Engineer: The target is a putative acyltransferase, with this sequence: MSLVTSLIYRRRSRVFGRLVQEALALYGMEVPAAAEIGPGLVVFHRGFGTVLHPYTTLGANVTLYNGVTIGRADPWVPQELSAMRRVVLEDGVMVCAGAKIVCKSGTLTVGADTVVGANAVLTRSTGPGEIWAGAPARKVGERRRVSEQGREPVGG

The starting minibinder is: MREAVRSFLRRIIDDEDYSEEQREAAREVARELEEEGSEELFELFYEIYQFFYEIAGDASGGDDESIERGVLRIMAFLIALYKRRR

A model of the two together, with the target as the first chain:
């Protein structure tokens, strides 16, 4: 487990949790105590520039690169008037460098094992095992398991 | 690693280049660490130090002493912020 990941899991420590949060913030990363983070988090490039919204849930074995943003679509509105409720990254989701996940309303769910491509701007929920890219992001493919190497899977 | 943490705090406490607020905050953190006594708390404080040391070391070029001094300045700043906000 990397040092940055160890610090992230300790952000809620009773005694020094706020010190951890200030250390991460000074470094350039914001992971609020309120965010729920499942086991097995992988953070690439020490998570530099990654900012999570307090209403975030990460499942097990999520991967976050640097420069990721999870936020709401209406920053000019007070939080109590926002229609956003939560962003959920299910198990095995990978969010690549610079990707933004921006929730307009309700719960935005990124389905298990889905990849959100570098610099993508995701504004709606996905299914599992998908690959999303672009701004605004759209589905551009499906994720392949390593053991399934072989012919091109056109048509299924 | 308890001795490393004690040494880091002592270096802040005893160095007049740090502000009175920073030195006072370091004394309070040192007391809290000893009063709570938990290995987990010493480990957490040491991991914060190591995190910034790793970052500074990856930039390379500095000797160990100049890297340590820079990291201690960061730690003193963070400790003072922590004590202000409680």

Analyst: All the structures and binding effects discussed here are computed, and none is measured.

Engineer: Does E36K make this a weaker binder of the target?

Analyst: Yes, it is predicted to be weaker, so the starting design remains the parent. Neither Glu36, on the binder's second helix, nor the lysine replacing it makes a steady target contact, so the contacts don't explain the decline. Target Arg14 lies nearby and might repel the new positive charge.

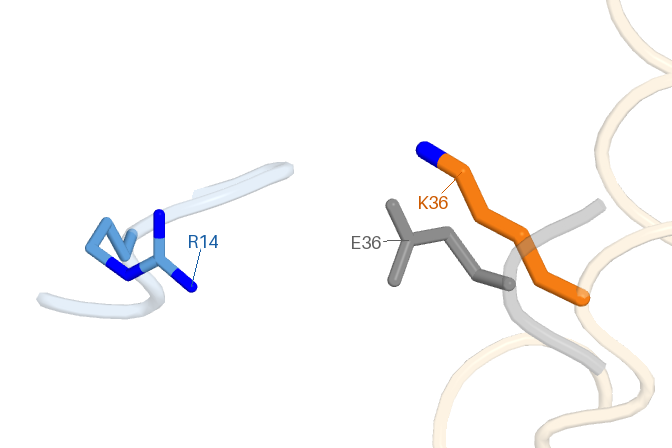
E36K near target Arg14, with the old side chain in gray, the new one in orange and the target residue in blue. Only one of the repeated predictions is pictured each time, with dashes for its possible hydrogen bonds; the description keeps to bonds found in a majority of the models.

Engineer: I'm tempted to drop F51Y. Would that mean missing a better binder?

Analyst: No, drop it; predicted binding declines sharply. In the parent, Phe51 on the third helix rests against target Leu3, Val4, Leu7 and Tyr27. With tyrosine, the binder has no reliable placement on the target. The added hydroxyl may be too polar or too bulky for this hydrophobic patch.

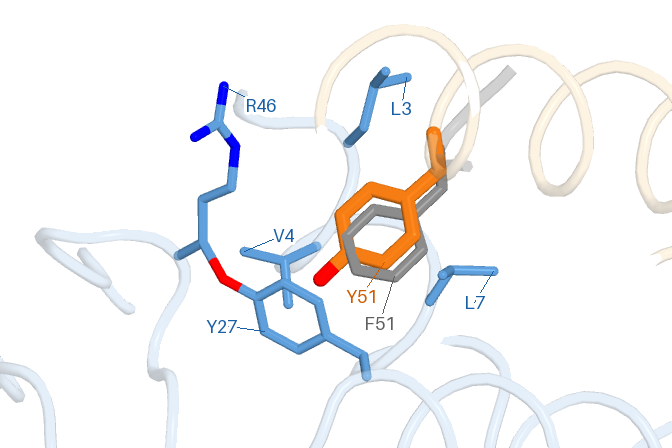
F51Y with target Leu3, Val4, Leu7, Tyr27 and Arg46.

Engineer: Is I79V neutral as far as binding goes?

Analyst: No, it is predicted to be very detrimental. Ile79, on the binder's fourth helix, only grazes target Leu19, yet the valine design has no convincing bound arrangement. So light a contact hardly explains the loss. Isoleucine may help support the binder's own fold.

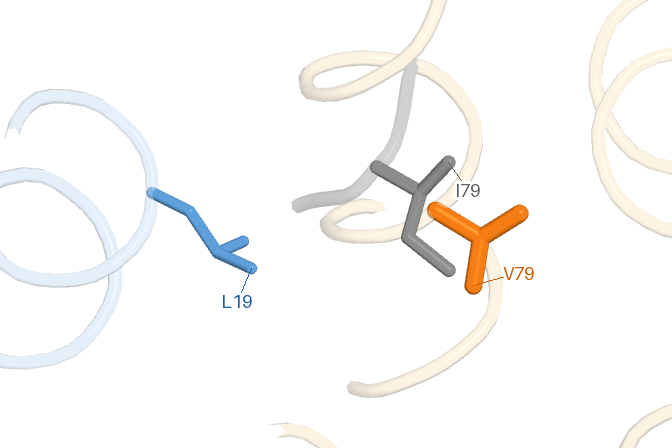
I79V beside target Leu19.

Engineer: Can you tell me whether L44N weakens binding?

Analyst: Yes, modelled binding is far weaker. Leu44, on the binder's third helix, nestles against target Arg10, Phe16 and Val20, whereas asparagine leaves the binding mode uncertain. A polar amide is probably a poor match for the ring and hydrocarbon surfaces that leucine covers.

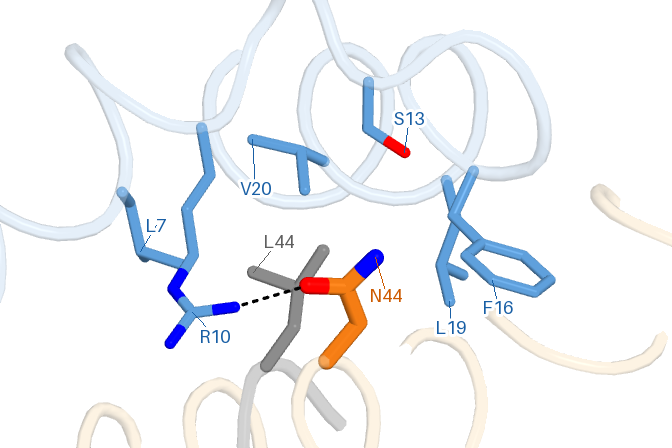
L44N among target Leu7, Arg10, Ser13, Phe16, Leu19 and Val20.

Engineer: If I leave Y82W out, do I miss a better binder?

Analyst: Yes, keep it; it is predicted to bind far better and becomes the parent. Tyr82, on the binder's fourth helix, hydrogen-bonds to the backbone of target Val15 and lies against target Phe16 and Leu19. Tryptophan preserves all this and adds a backbone hydrogen bond to target Arg18, while binder Ile79 settles onto target Leu19. The larger ring plausibly fills the site better while still offering a hydrogen-bond donor.

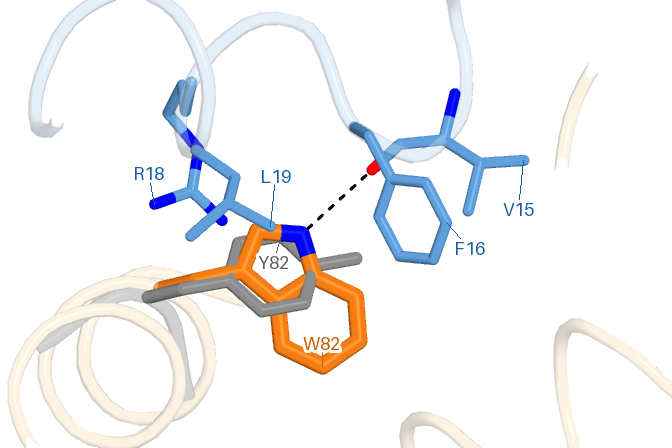
Y82W with target Val15, Phe16, Arg18 and Leu19.

Engineer: On that parent, is L44D a neutral substitution?

Analyst: No, it is computed to be highly detrimental. Binder Leu44 fits against target Arg10, Phe16 and Val20, and with aspartate no dependable complex emerges. Burying a negative charge beside those nonpolar side chains is likely costly, even with an arginine close by.

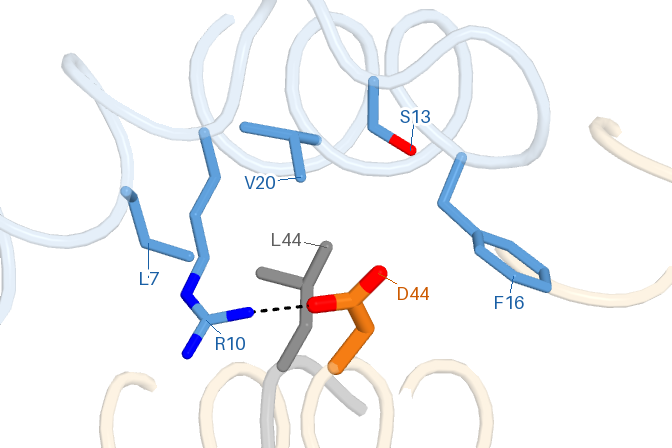
L44D among target Leu7, Arg10, Ser13, Phe16 and Val20.

Engineer: I wonder whether W82L gives a weaker binder.

Analyst: Yes, a much weaker one by prediction. The parent's Trp82 covers target Phe16 and Leu19 and has hydrogen bonds to target Val15 and Arg18, but the leucine design cannot be placed with confidence. Leucine has neither an aromatic ring nor a side-chain donor, which suggests that hydrophobicity alone is insufficient here.

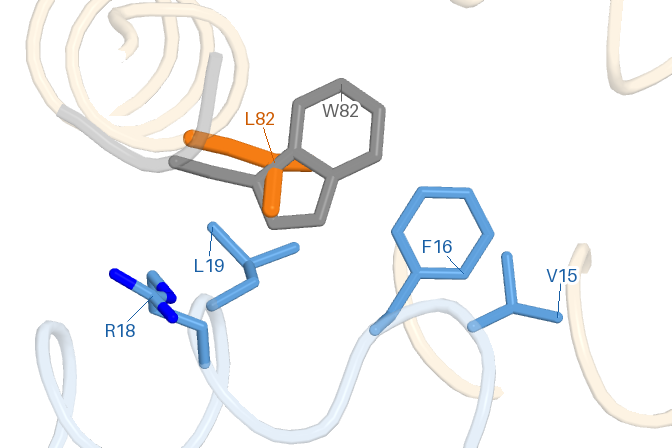
W82L with target Val15, Phe16, Arg18 and Leu19.

Engineer: Would dropping F8V cost me a better binder?

Analyst: Yes, keep it; predicted binding improves, and the parent now carries F8V/Y82W. Position 8 is on the binder's first helix, where neither phenylalanine nor valine steadily touches the target. The contacts leave the gain unexplained, though an effect on the binder's own packing is possible.

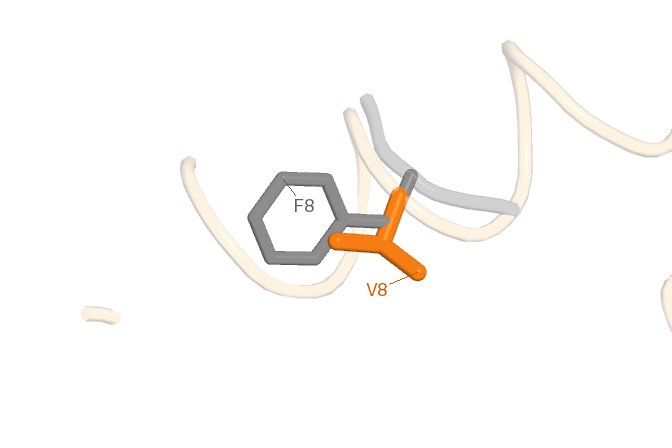
F8V, with no target residue close enough to be drawn.

Engineer: Is D58Q neutral for binding?

Analyst: Yes, it is predicted to be about neutral, and the parent stays. Asp58, on the binder's third helix, forms a salt bridge with target Arg46. Glutamine hydrogen-bonds to that arginine instead, and binder Glu54 also loses its bridge to it. Charge pairing here seems to offer little advantage over a neutral polar contact.

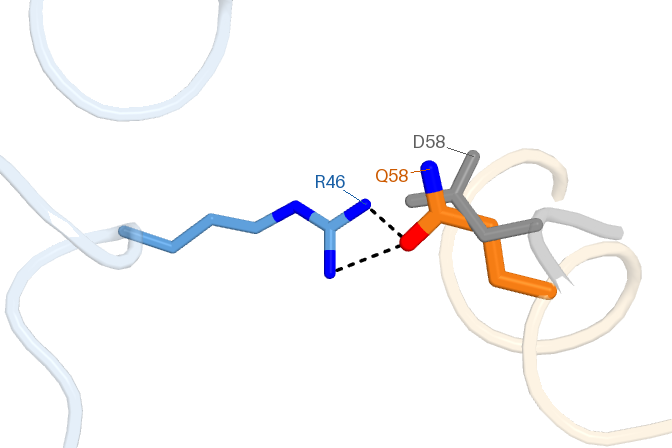
D58Q beside target Arg46.

Engineer: With F8V now in the parent, does L44D make the binder weaker?

Analyst: Yes, it is expected to be weaker. Binder Asp44 forms a salt bridge with target Arg10 and touches and hydrogen-bonds to target Ser13, but leucine's packing against target Phe16 and Val20 is gone. Among other shifts, binder Glu47 and Glu54 lose their bridges to target Arg10 and Arg46, respectively. The new polar contacts apparently cannot repay the lost hydrophobic ones.

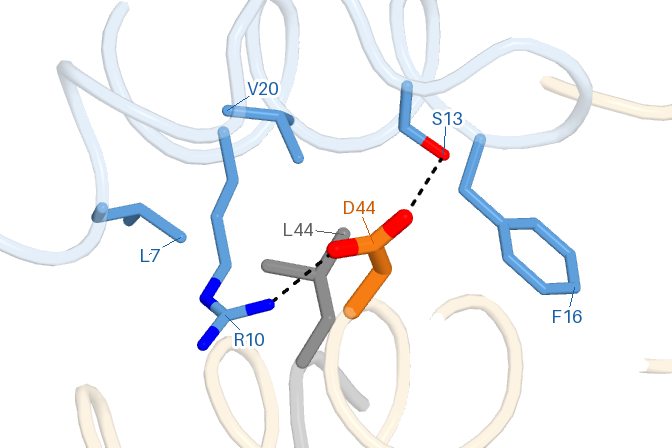
L44D with target Leu7, Arg10, Ser13, Phe16 and Val20.

Engineer: Suppose I take F51G off the panel. Am I passing up a better binder?

Analyst: No, drop it; computed binding falls steeply. Phe51 in this parent sits against target Val4, Leu7 and Tyr27, while glycine merely brushes target Leu3 and Tyr27. Binder Phe52 picks up target Leu26 and Tyr27, but binder Phe45 and Ile79 lose their packing against target Leu19. Removing the ring probably leaves a hollow, and glycine may also loosen the helix.

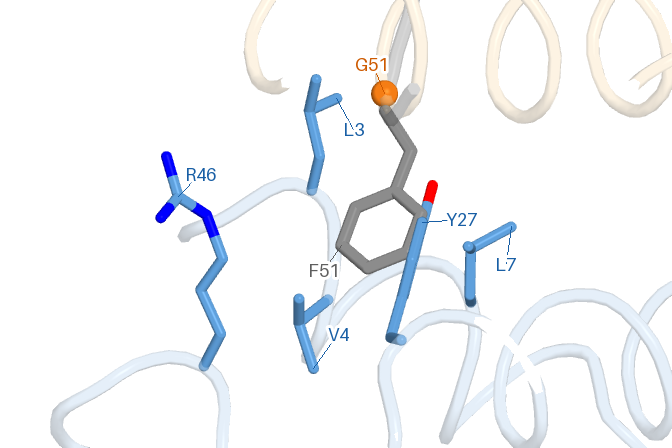
F51G with target Leu3, Val4, Leu7, Tyr27 and Arg46.

Engineer: Does L81R count as a neutral substitution?

Analyst: Yes, predicted binding is about the same, so it isn't carried forward. Leu81, on the binder's fourth helix, scarcely reaches target Glu22, whereas arginine forms a salt bridge with it. The cost of drawing both charges away from water may cancel their attraction.

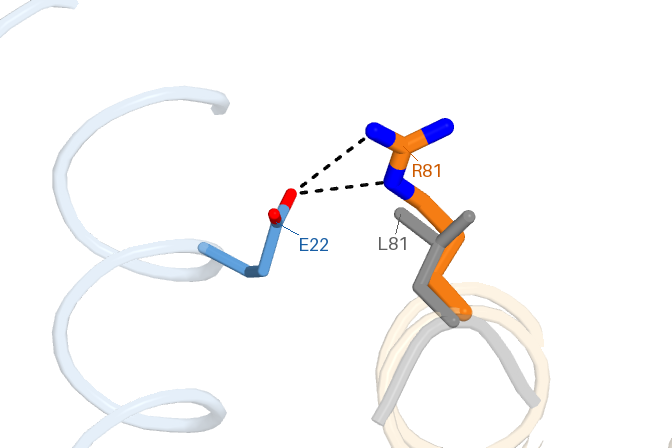
L81R beside target Glu22.

Engineer: Is the binder any weaker with D58E?

Analyst: Not weaker, just equivalent in the predictions, and the parent keeps Asp58. Either acid forms a salt bridge with target Arg46. Together with the glutamine design, this suggests that the position tolerates some variation in both length and charge.

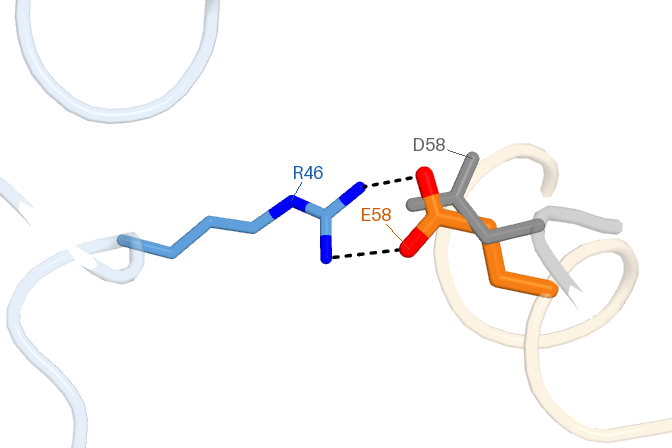
D58E beside target Arg46.

Engineer: I'm inclined to skip E47L. Would I be missing a better binder?

Analyst: No, it is expected to bind about the same, so the parent stands. Glu47, on the binder's third helix, touches target Leu3, hydrogen-bonds to target Ser6 and forms a salt bridge with target Arg10. Leucine instead leans on target Leu3, Ser6 and Leu7. The added nonpolar packing seems to offset the lost polar interactions.

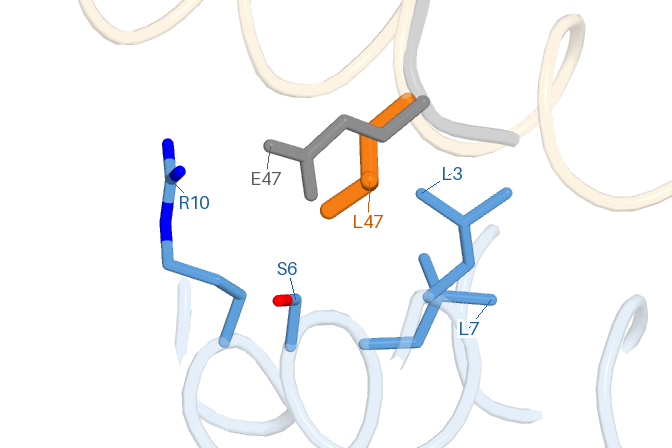
E47L with target Leu3, Ser6, Leu7 and Arg10.

Engineer: As far as binding goes, is I48F neutral?

Analyst: No, it is predicted to be severely detrimental. Ile48, on the binder's third helix, fits against target Leu19 and Val20, and phenylalanine yields no trustworthy bound structure. Both are hydrophobic, so shape is the likely problem: the rigid ring may not fit the available space.

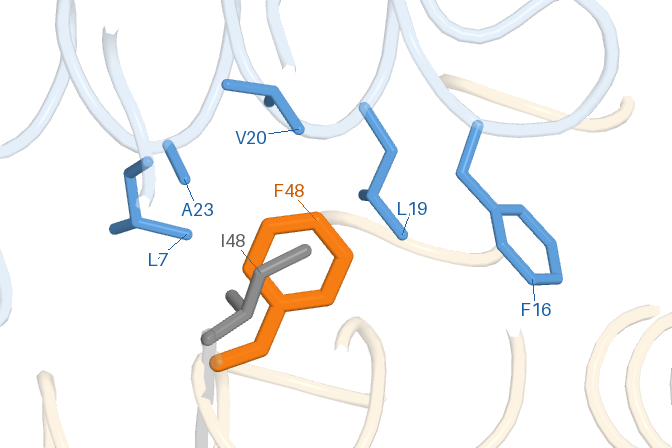
I48F among target Leu7, Phe16, Leu19, Val20 and Ala23.

Engineer: Which design comes out best overall?

Analyst: F8V/Y82W, which has a confidently modelled interface and is predicted to bind far better than the start. Its sequence is: MREAVRSVLRRIIDDEDYSEEQREAAREVARELEEEGSEELFELFYEIYQFFYEIAGDASGGDDESIERGVLRIMAFLIALWKRRR

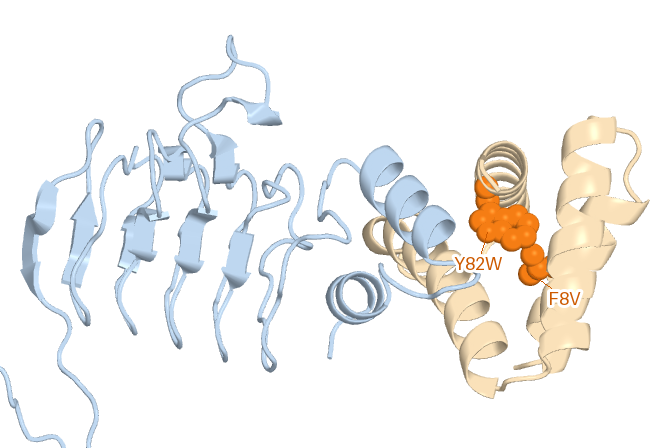
The whole final complex, with the target in pale blue, the binder in pale orange and the F8V/Y82W side chains as orange spheres.

Engineer: What does this target want from a binder?

Analyst: The predictions favor a closely fitted hydrophobic face, built mainly from the binder's third and fourth helices, over target Leu7, Phe16, Leu19, Val20 and Tyr27. On the binder, that means leucine at 44, isoleucine at 48, phenylalanine at 51 and tryptophan at 82, where a broad ring combines packing with a hydrogen bond to the target backbone. They also favor keeping Ile79, placing valine at 8, away from the interface, and keeping Glu36, which pairs with target Arg14 in the final complex.

Binder positions 47, 58 and 81 are more forgiving, since gaining or losing a salt bridge there leaves predicted binding about level. The substitutions to avoid are polar or charged residues at 44, a bulky ring at 48, tyrosine or glycine at 51, the shorter valine at 79, leucine at 82 and lysine at 36.